Q: What are the target and the starting design, and how do they fit together?

A: The target is a bacterial Roadblock/LAMTOR2 domain-containing protein: MYQILSELNKTSGITGSMLVGQDGIVIAADLHSGIQDDTVGALASSIISSVQKSLEMLKQTPLRQVTVEASQGKFFLTDVEVGVLVVTTEPSVNMGLVRLEIKNAAAKLKNR

The design is a 63-residue minibinder: SPAEEIKAAVLEHASLRIVALARIMDGEDPNPTEEDVRRYEQVVGVDLSPDGTDITVVVRPRN

Computed backbone of the complex, before any changes:
């Protein structure tokens, strides 16, 4: 678990990562020390669940990812079956690279 | 349109939590007053990926 997060954090522009369970409880975290793991985990789980429920009611394609763009960085919230993979980045990050590395990490989580 | 329905659902059901998360990124208090964050004022963009599975939400800095 931590090895997958540690490798993900080696990507240029990624500043942290966290895995949140389906119940909203943090499974593992490697975020910047100033960020509260429990608060981020609860918000990430709630956002994904709320948006997924809305898309289901609208008969839309299942949600895979929500990206939140703030002024000091970005959160990537990815549904990974076991829960939510949270990734934090710098504001000026290569979006394609980050999404590719997230996809690779998500695949490793499924195979464990 | 399906895209407009998805954007409206995000704003209605998730916008406050999304803004809270953005404030955490920016080192701010995640629990804004109703006056500080009107439901739609700090979300300045909602974009969908071409396949409809990825949603990007852009949040205006509190300032």
């Amino acid at each position: 678990m931590y090895q997958i997060l540690s490798e993900l954090n080696k990507t240029s522009g990624i500043t942290g990562s966290m895995l949140v369970g389906q119940d909203g409880i943090v499974i593992a975290a490697d975020l910047h020390s100033g960020i509260q793991d429990d608060t981020v985990g609860a918000l990430a789980s709630s956002i994904i669940s709320s948006v997924q429920k809305s898309l289901e009611m609208l008969k839309q394609t299942p949600l895979r990812q929500v990206t939140v763009e703030a002024s000091q960085g970005k959160f990537f919230l990815t549904d990974v079956e076991v829960g939510v993979l949270v990734v934090t980045t710098e504001p000026s990050v290569n979006m394609g690279l980050v999404r590719l590395e997230i996809k690779n990490a998500a695949a490793k989580l499924k195979n464990r | 349109s399906p895209a407009e329905e998805i954007k409206a659902a995000v704003l209605e059901h998730a916008s406050l939590r999304i803004v809270a998360l953005a404030r955490i990124m920016d080192g701010e208090d995640p629990n804004p007053t109703e006056e500080d964050v009107r439901r739609y004022e700090q979300v300045v963009g909602v974009d969908l990926s071409p396949d409809g599975t990825d949603i990007t939400v852009v949040v205006r800095p509190r300032n």

The binder's first helix lies across a largely hydrophobic surface that includes target V40, L43, I47 and F75. Its second strand pairs, backbone to backbone, with the target strand running through Q65, T67 and E69. All structures and outcomes here come from computer prediction, not laboratory measurement. Each step mutates the reference, meaning the best design so far, and is compared with it.

Q: Step 1 is L21F+G52A. Binder L21, in the helix, rests against target V40, L43, I47, F75 and L77, while G52, on the strand, grazes target T61. What happens?

A: The modelled interface improves, and this becomes the reference. F21 keeps the leucine's partners and adds target A44. A52 meets target R64, and its backbone hydrogen-bonds to target T61, as does that of binder S49. Either mutation could be responsible.

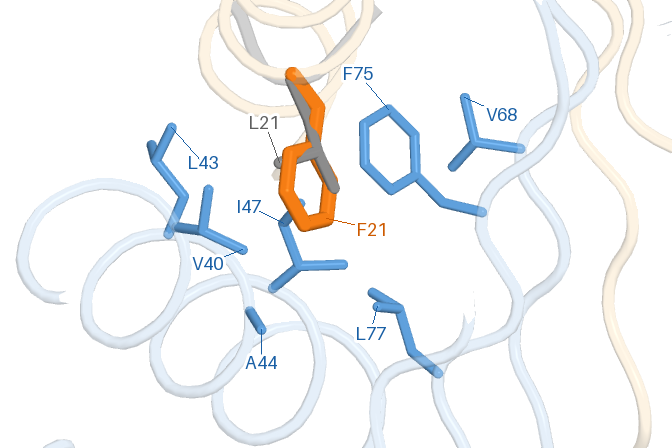
L21F beside target V40, L43, A44, I47 and F75, with the old side chain gray, the new one orange and target residues blue. Throughout, dashed lines are the polar contacts of just the one model drawn; the text counts only contacts that most of the models share.

Q: Step 2 is D26N. The aspartate ends the binder helix, touching target Q72. What does an amide do there?

A: Predicted binding stays level, so D26 remains. N26 hydrogen-bonds to target S71 and the backbone of Q72, suggesting that this loop accepts a small polar residue with or without a charge.

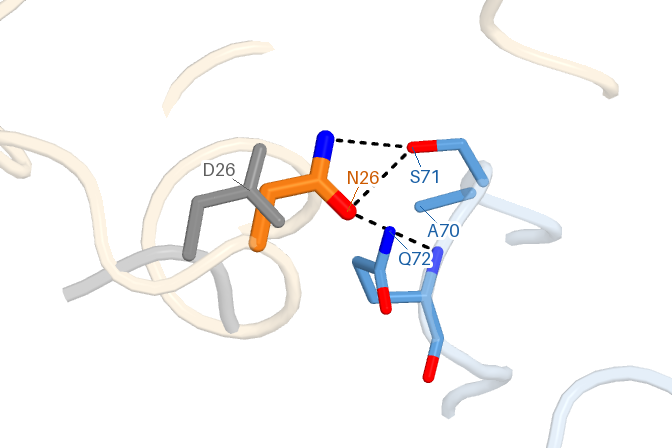
D26N with target A70, S71 and Q72.

Q: Step 3 is A14D, at a helix position that only brushes target S50 and V51. How does it fare?

A: It outperforms the reference in silico and is carried forward. D14 hydrogen-bonds to target S50, while binder H13 loses its backbone bond to that serine. A carboxylate is a good acceptor for a hydroxyl, which probably explains the gain.

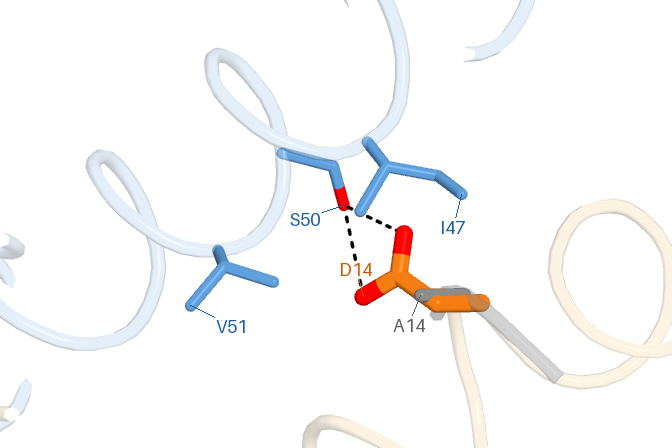
A14D with target I47, S50 and V51.

Q: Step 4, F21L, restores the leucine. The phenylalanine currently touches target L43, A44, I47, F75 and L77. What follows?

A: The modelled interaction gets stronger, giving a new reference with G52A+A14D. L21 trades target A44 for V40, binder I18 regains target I47, and binder D26 again bonds to the backbone of target S71. Leucine seems to let its neighbors settle better, and the earlier gain probably came from G52A.

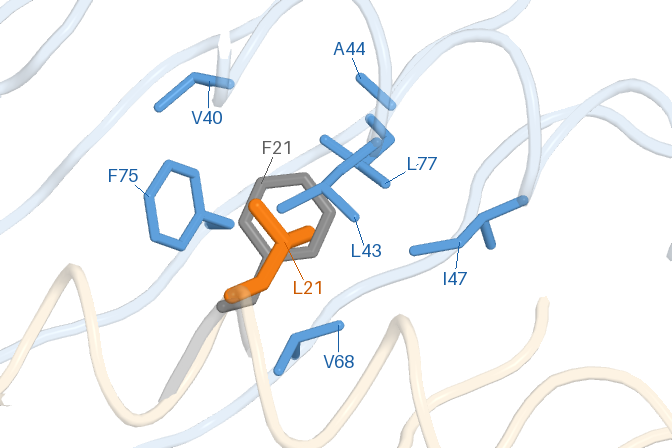
F21L with target V40, L43, A44, I47, F75 and L77.

Q: Step 5 is L21W, in that same pocket of target V40, L43, I47, F75 and L77. What does tryptophan do?

A: It is predicted to weaken binding, so L21 stays. W21 reaches target A44 and V86 as well, but binder I18 loses target I47 and V68, and binder I24 loses target V40. As with phenylalanine, the extra bulk appears to cost neighboring contacts.

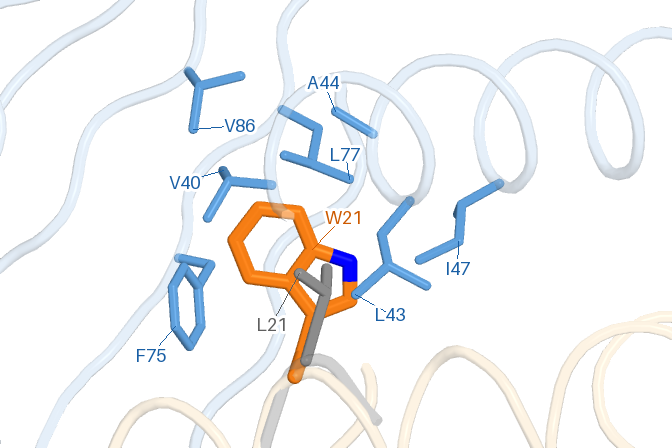
L21W with target V40, L43, A44, I47, F75, L77 and V86.

Q: Step 6 is V58R. This strand valine lies against target E69. How does a positive charge fare there?

A: The modelled interface deteriorates sharply. R58 touches E69 without forming a salt bridge, and binder S49 and A52 lose their bonds to target T61. Valine favors strand geometry, so replacing it may unsettle the pairing, though the local contacts do not explain so large a loss.

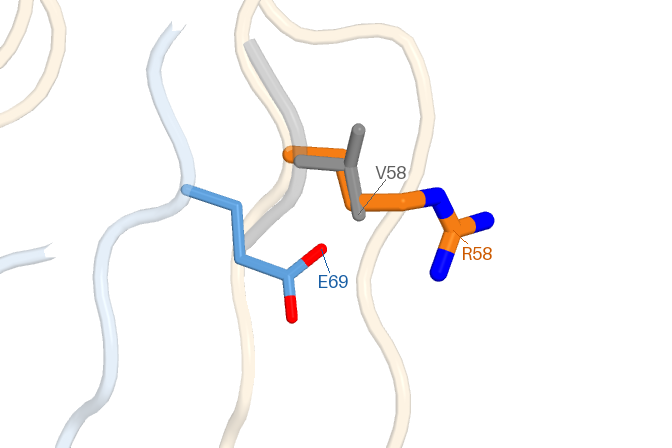
V58R with target E69.

Q: Step 7 is E5D+R17S, both in the helix. Binder E5 touches target L58, and R17 stretches over target L43, S46 and I47. What is the result?

A: The pair performs about the same in silico and is not kept. D5 still meets L58, while S17 retains only I47. The arginine's wider reach looks dispensable, at least alongside E5D.

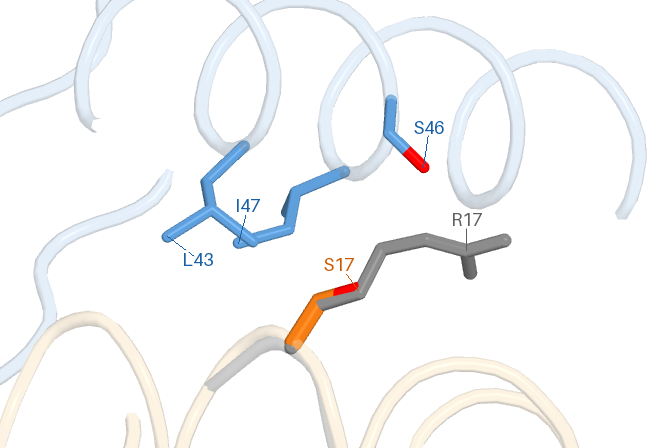
R17S with target L43, S46 and I47.

Q: Step 8 is I24L+T56I. In the helix, I24 contacts target I35 and V40; on the strand, T56 contacts target T67 and E69. Does anything change?

A: Predicted binding holds steady, and so does the reference. L24 exchanges I35 for target T39 but keeps V40, and I56 has the threonine's partners. Each replacement preserves something likely to matter: hydrophobic size at 24, and a beta-branched shape suited to strands at 56.

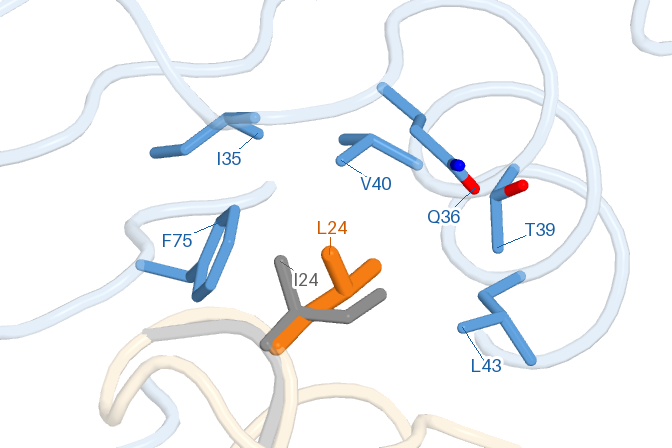
I24L with target I35, T39, V40 and L43.

Q: Step 9 is I55H+V58N. Binder I55 leans on target L63 and makes backbone bonds with target Q65 and T67, while V58 meets target E69. How does the strand respond?

A: The modelled interaction gets much weaker. H55 now pairs with target R64 and Q65 and hydrogen-bonds to target Q60 and T61, while N58 bonds to target T67 and R99. The strand appears to have slipped out of register, perhaps from losing hydrophobic, strand-favoring residues. Neither mutation can be blamed alone.

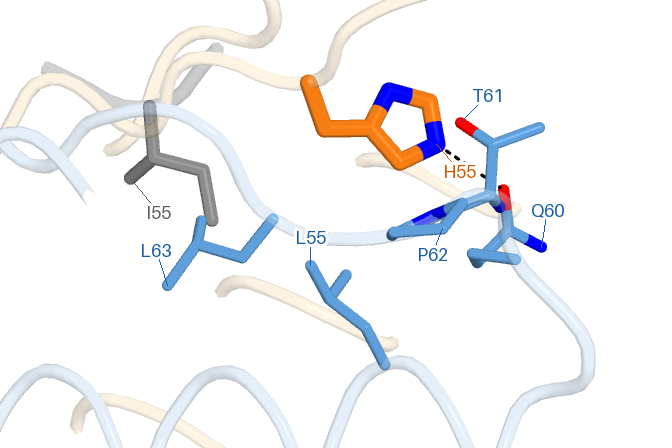
I55H with target L55, Q60, T61 and L63, the old binder superimposed on the new pose.

Q: Step 10 is A9V. The helix alanine makes only glancing contact with target S54. What does a larger residue bring?

A: It underperforms by a wide margin in silico. V9 touches target S54 and L58, but binder E5 loses L58, and binder S49 and A52 lose their bonds to target T61. Valine may crowd this spot, and it also suits a helix less well than alanine.

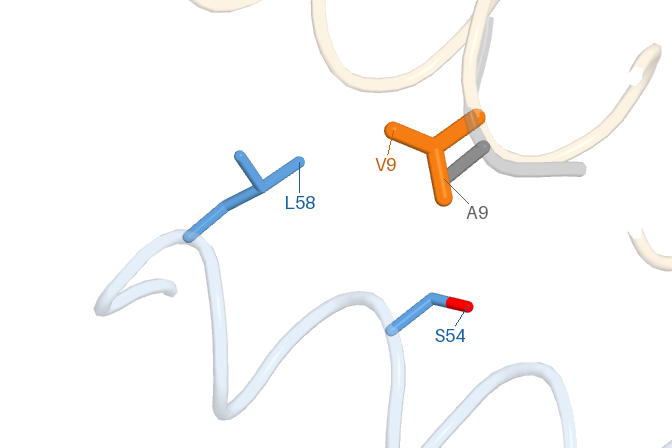
A9V with target S54 and L58.

Q: Step 11, I24V, shortens the binder side chain that reaches target I35 and V40. What is predicted?

A: Binding is predicted to weaken greatly. V24 touches only target T39, and binder L21 loses target F75. Since leucine is tolerated here, in combination with T56I, the likely requirement is enough length to reach V40.

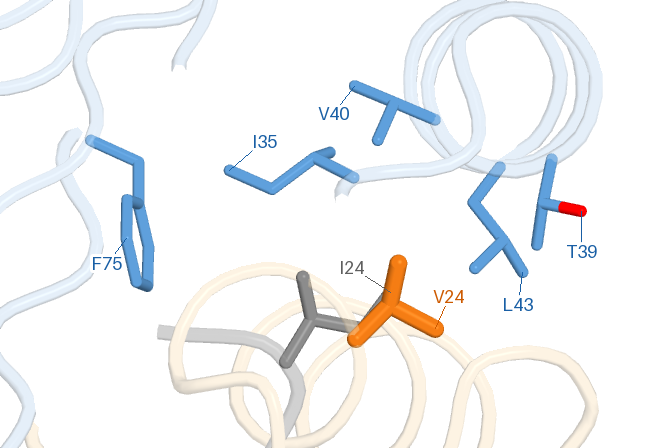
I24V with target I35, T39, V40 and L43.

Q: Step 12 is D51H, in a binder loop that skims target T61 and P62. What is the effect?

A: The modelled interface is essentially unchanged, and D51 stays. Histidine is just as loosely engaged, so this side chain probably contributes little.

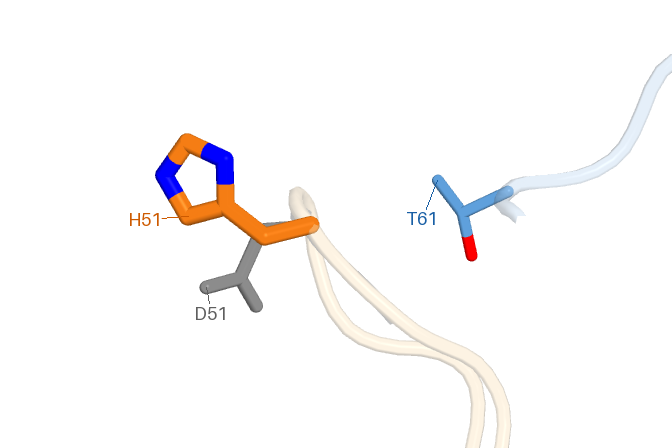
D51H with target T61.

Q: Step 13 is V59K. The valine's backbone pairs with target E69. How does lysine compare?

A: The modelled interaction weakens markedly. K59 keeps the backbone pairing but forms no salt bridge. Binder I18 loses target I47, and the bonds from binder S49 and A52 to target T61 disappear. Valine may help hold the strand in place, but the local contacts leave the cause unclear.

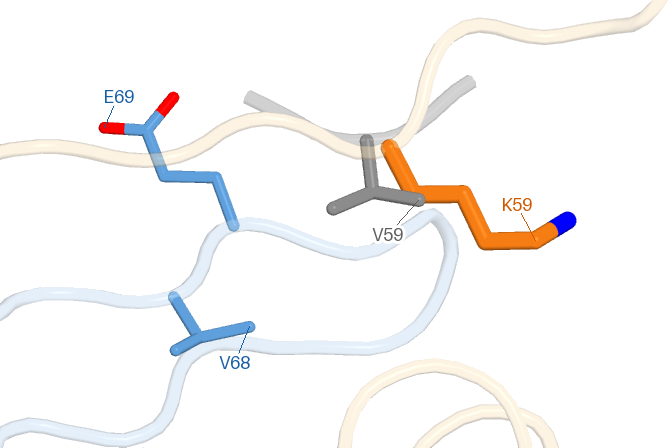
V59K with target V68 and E69.

Q: Step 14 is D26L. In the reference, this aspartate hydrogen-bonds to the backbone of target S71 and Q72. What does leucine do?

A: It falls far below the reference in silico. L26 lies against target Q72, G73, K74, F75 and T88 without those hydrogen bonds, while binder A20 loses target L43 and binder I24 loses target I35. Asparagine is tolerated, so polar bonding to the loop probably positions the helix end.

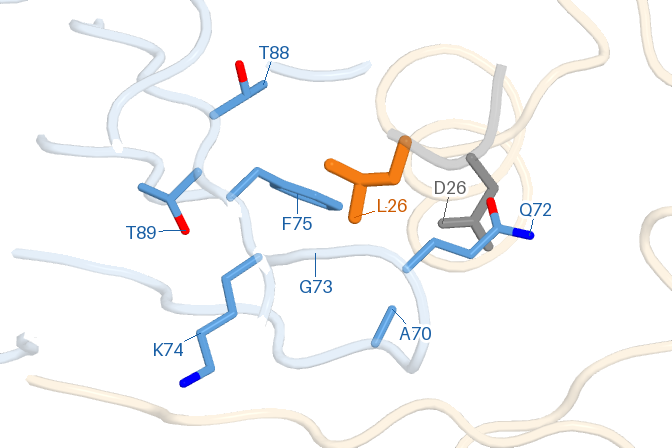
D26L with target Q72, G73, K74, F75 and T88, the old binder superimposed on the new pose.

Q: Step 15 is I18V. This helix isoleucine touches target I47 and V68. What does trimming it do?

A: Predicted binding is about equal, so I18 is retained. V18 keeps V68 and gives up I47. Binder R17 and L21 also cover I47, which may make the loss easy to absorb.

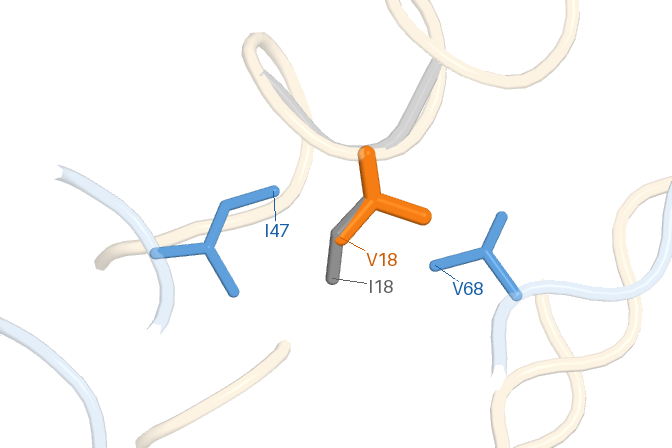
I18V with target I47 and V68.

Q: Step 16 is E5Y, where the binder's glutamate rests against target L58. How does an aromatic ring fare?

A: The modelled interaction is no stronger or weaker, and the mutation is dropped. Y5 still touches L58; elsewhere, binder P2 and L48 gain target Q60, and binder D54 loses target R64. With aspartate also tolerated alongside R17S, position 5 seems permissive.

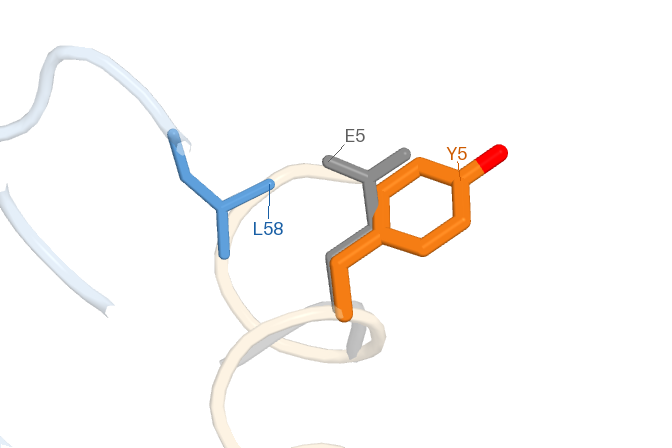
E5Y with target L58.

Q: Step 17 is M25L+V57P. Binder M25 nestles among target A70, Q72, G73, K74, F75 and T88, and V57 makes backbone bonds with target T67 and E69. What happens?

A: The modelled interface deteriorates severely, and the prediction cannot place the binder reliably, so there are no new contacts to describe. Proline lacks the backbone NH used in strand pairing, making V57P a plausible cause, but M25L may also contribute.

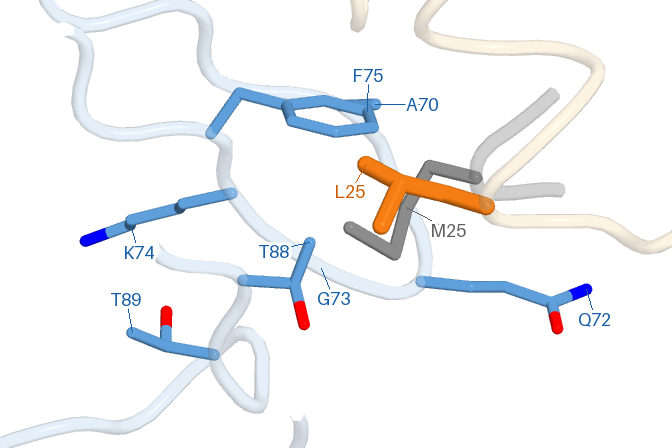
M25L with target A70, Q72, G73, K74, F75 and T88.

Q: Which design is best overall?

A: The reference from step 4, carrying A14D+G52A: SPAEEIKAAVLEHDSLRIVALARIMDGEDPNPTEEDVRRYEQVVGVDLSPDATDITVVVRPRN

It far outperforms the start in silico, with a confidently predicted interface that includes a salt bridge from binder D54 to target R64.

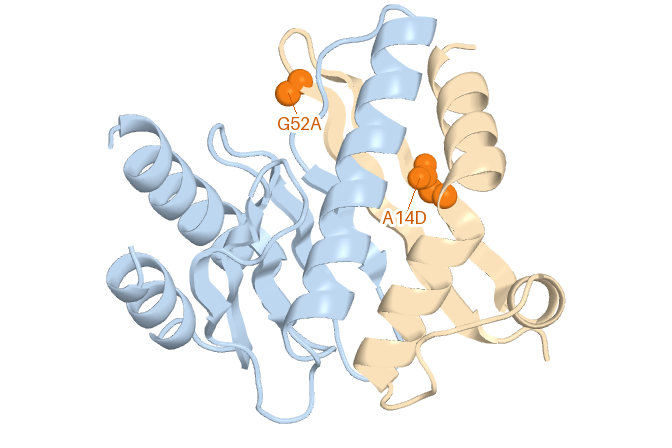
The whole final complex, with the target pale blue, the binder pale orange and the side chains that differ from the start as orange spheres.

Q: What does this target want from a binder?

A: The predictions favor a helix with well-fitted hydrophobic residues and a strand paired with target Q65 through E69. On the binder helix, they prefer leucine to aromatics at 21, isoleucine or leucine at 24, and alanine to valine at 9. M25 fills a broad pocket, though it is never varied alone. Polar anchors flank this core: aspartate at 14 for target S50, and aspartate or asparagine at 26 for the target's S71 and Q72 loop.

On the binder strand, they favor alanine at 52, beside target T61 and R64, and beta-branched residues from 55 through 59. Positions 5, 18 and 51, and possibly 17, allow some freedom. The changes to avoid are valine at 24, leucine at 26, long basic residues at 58 or 59, and probably proline or other substitutions that disturb the strand's register.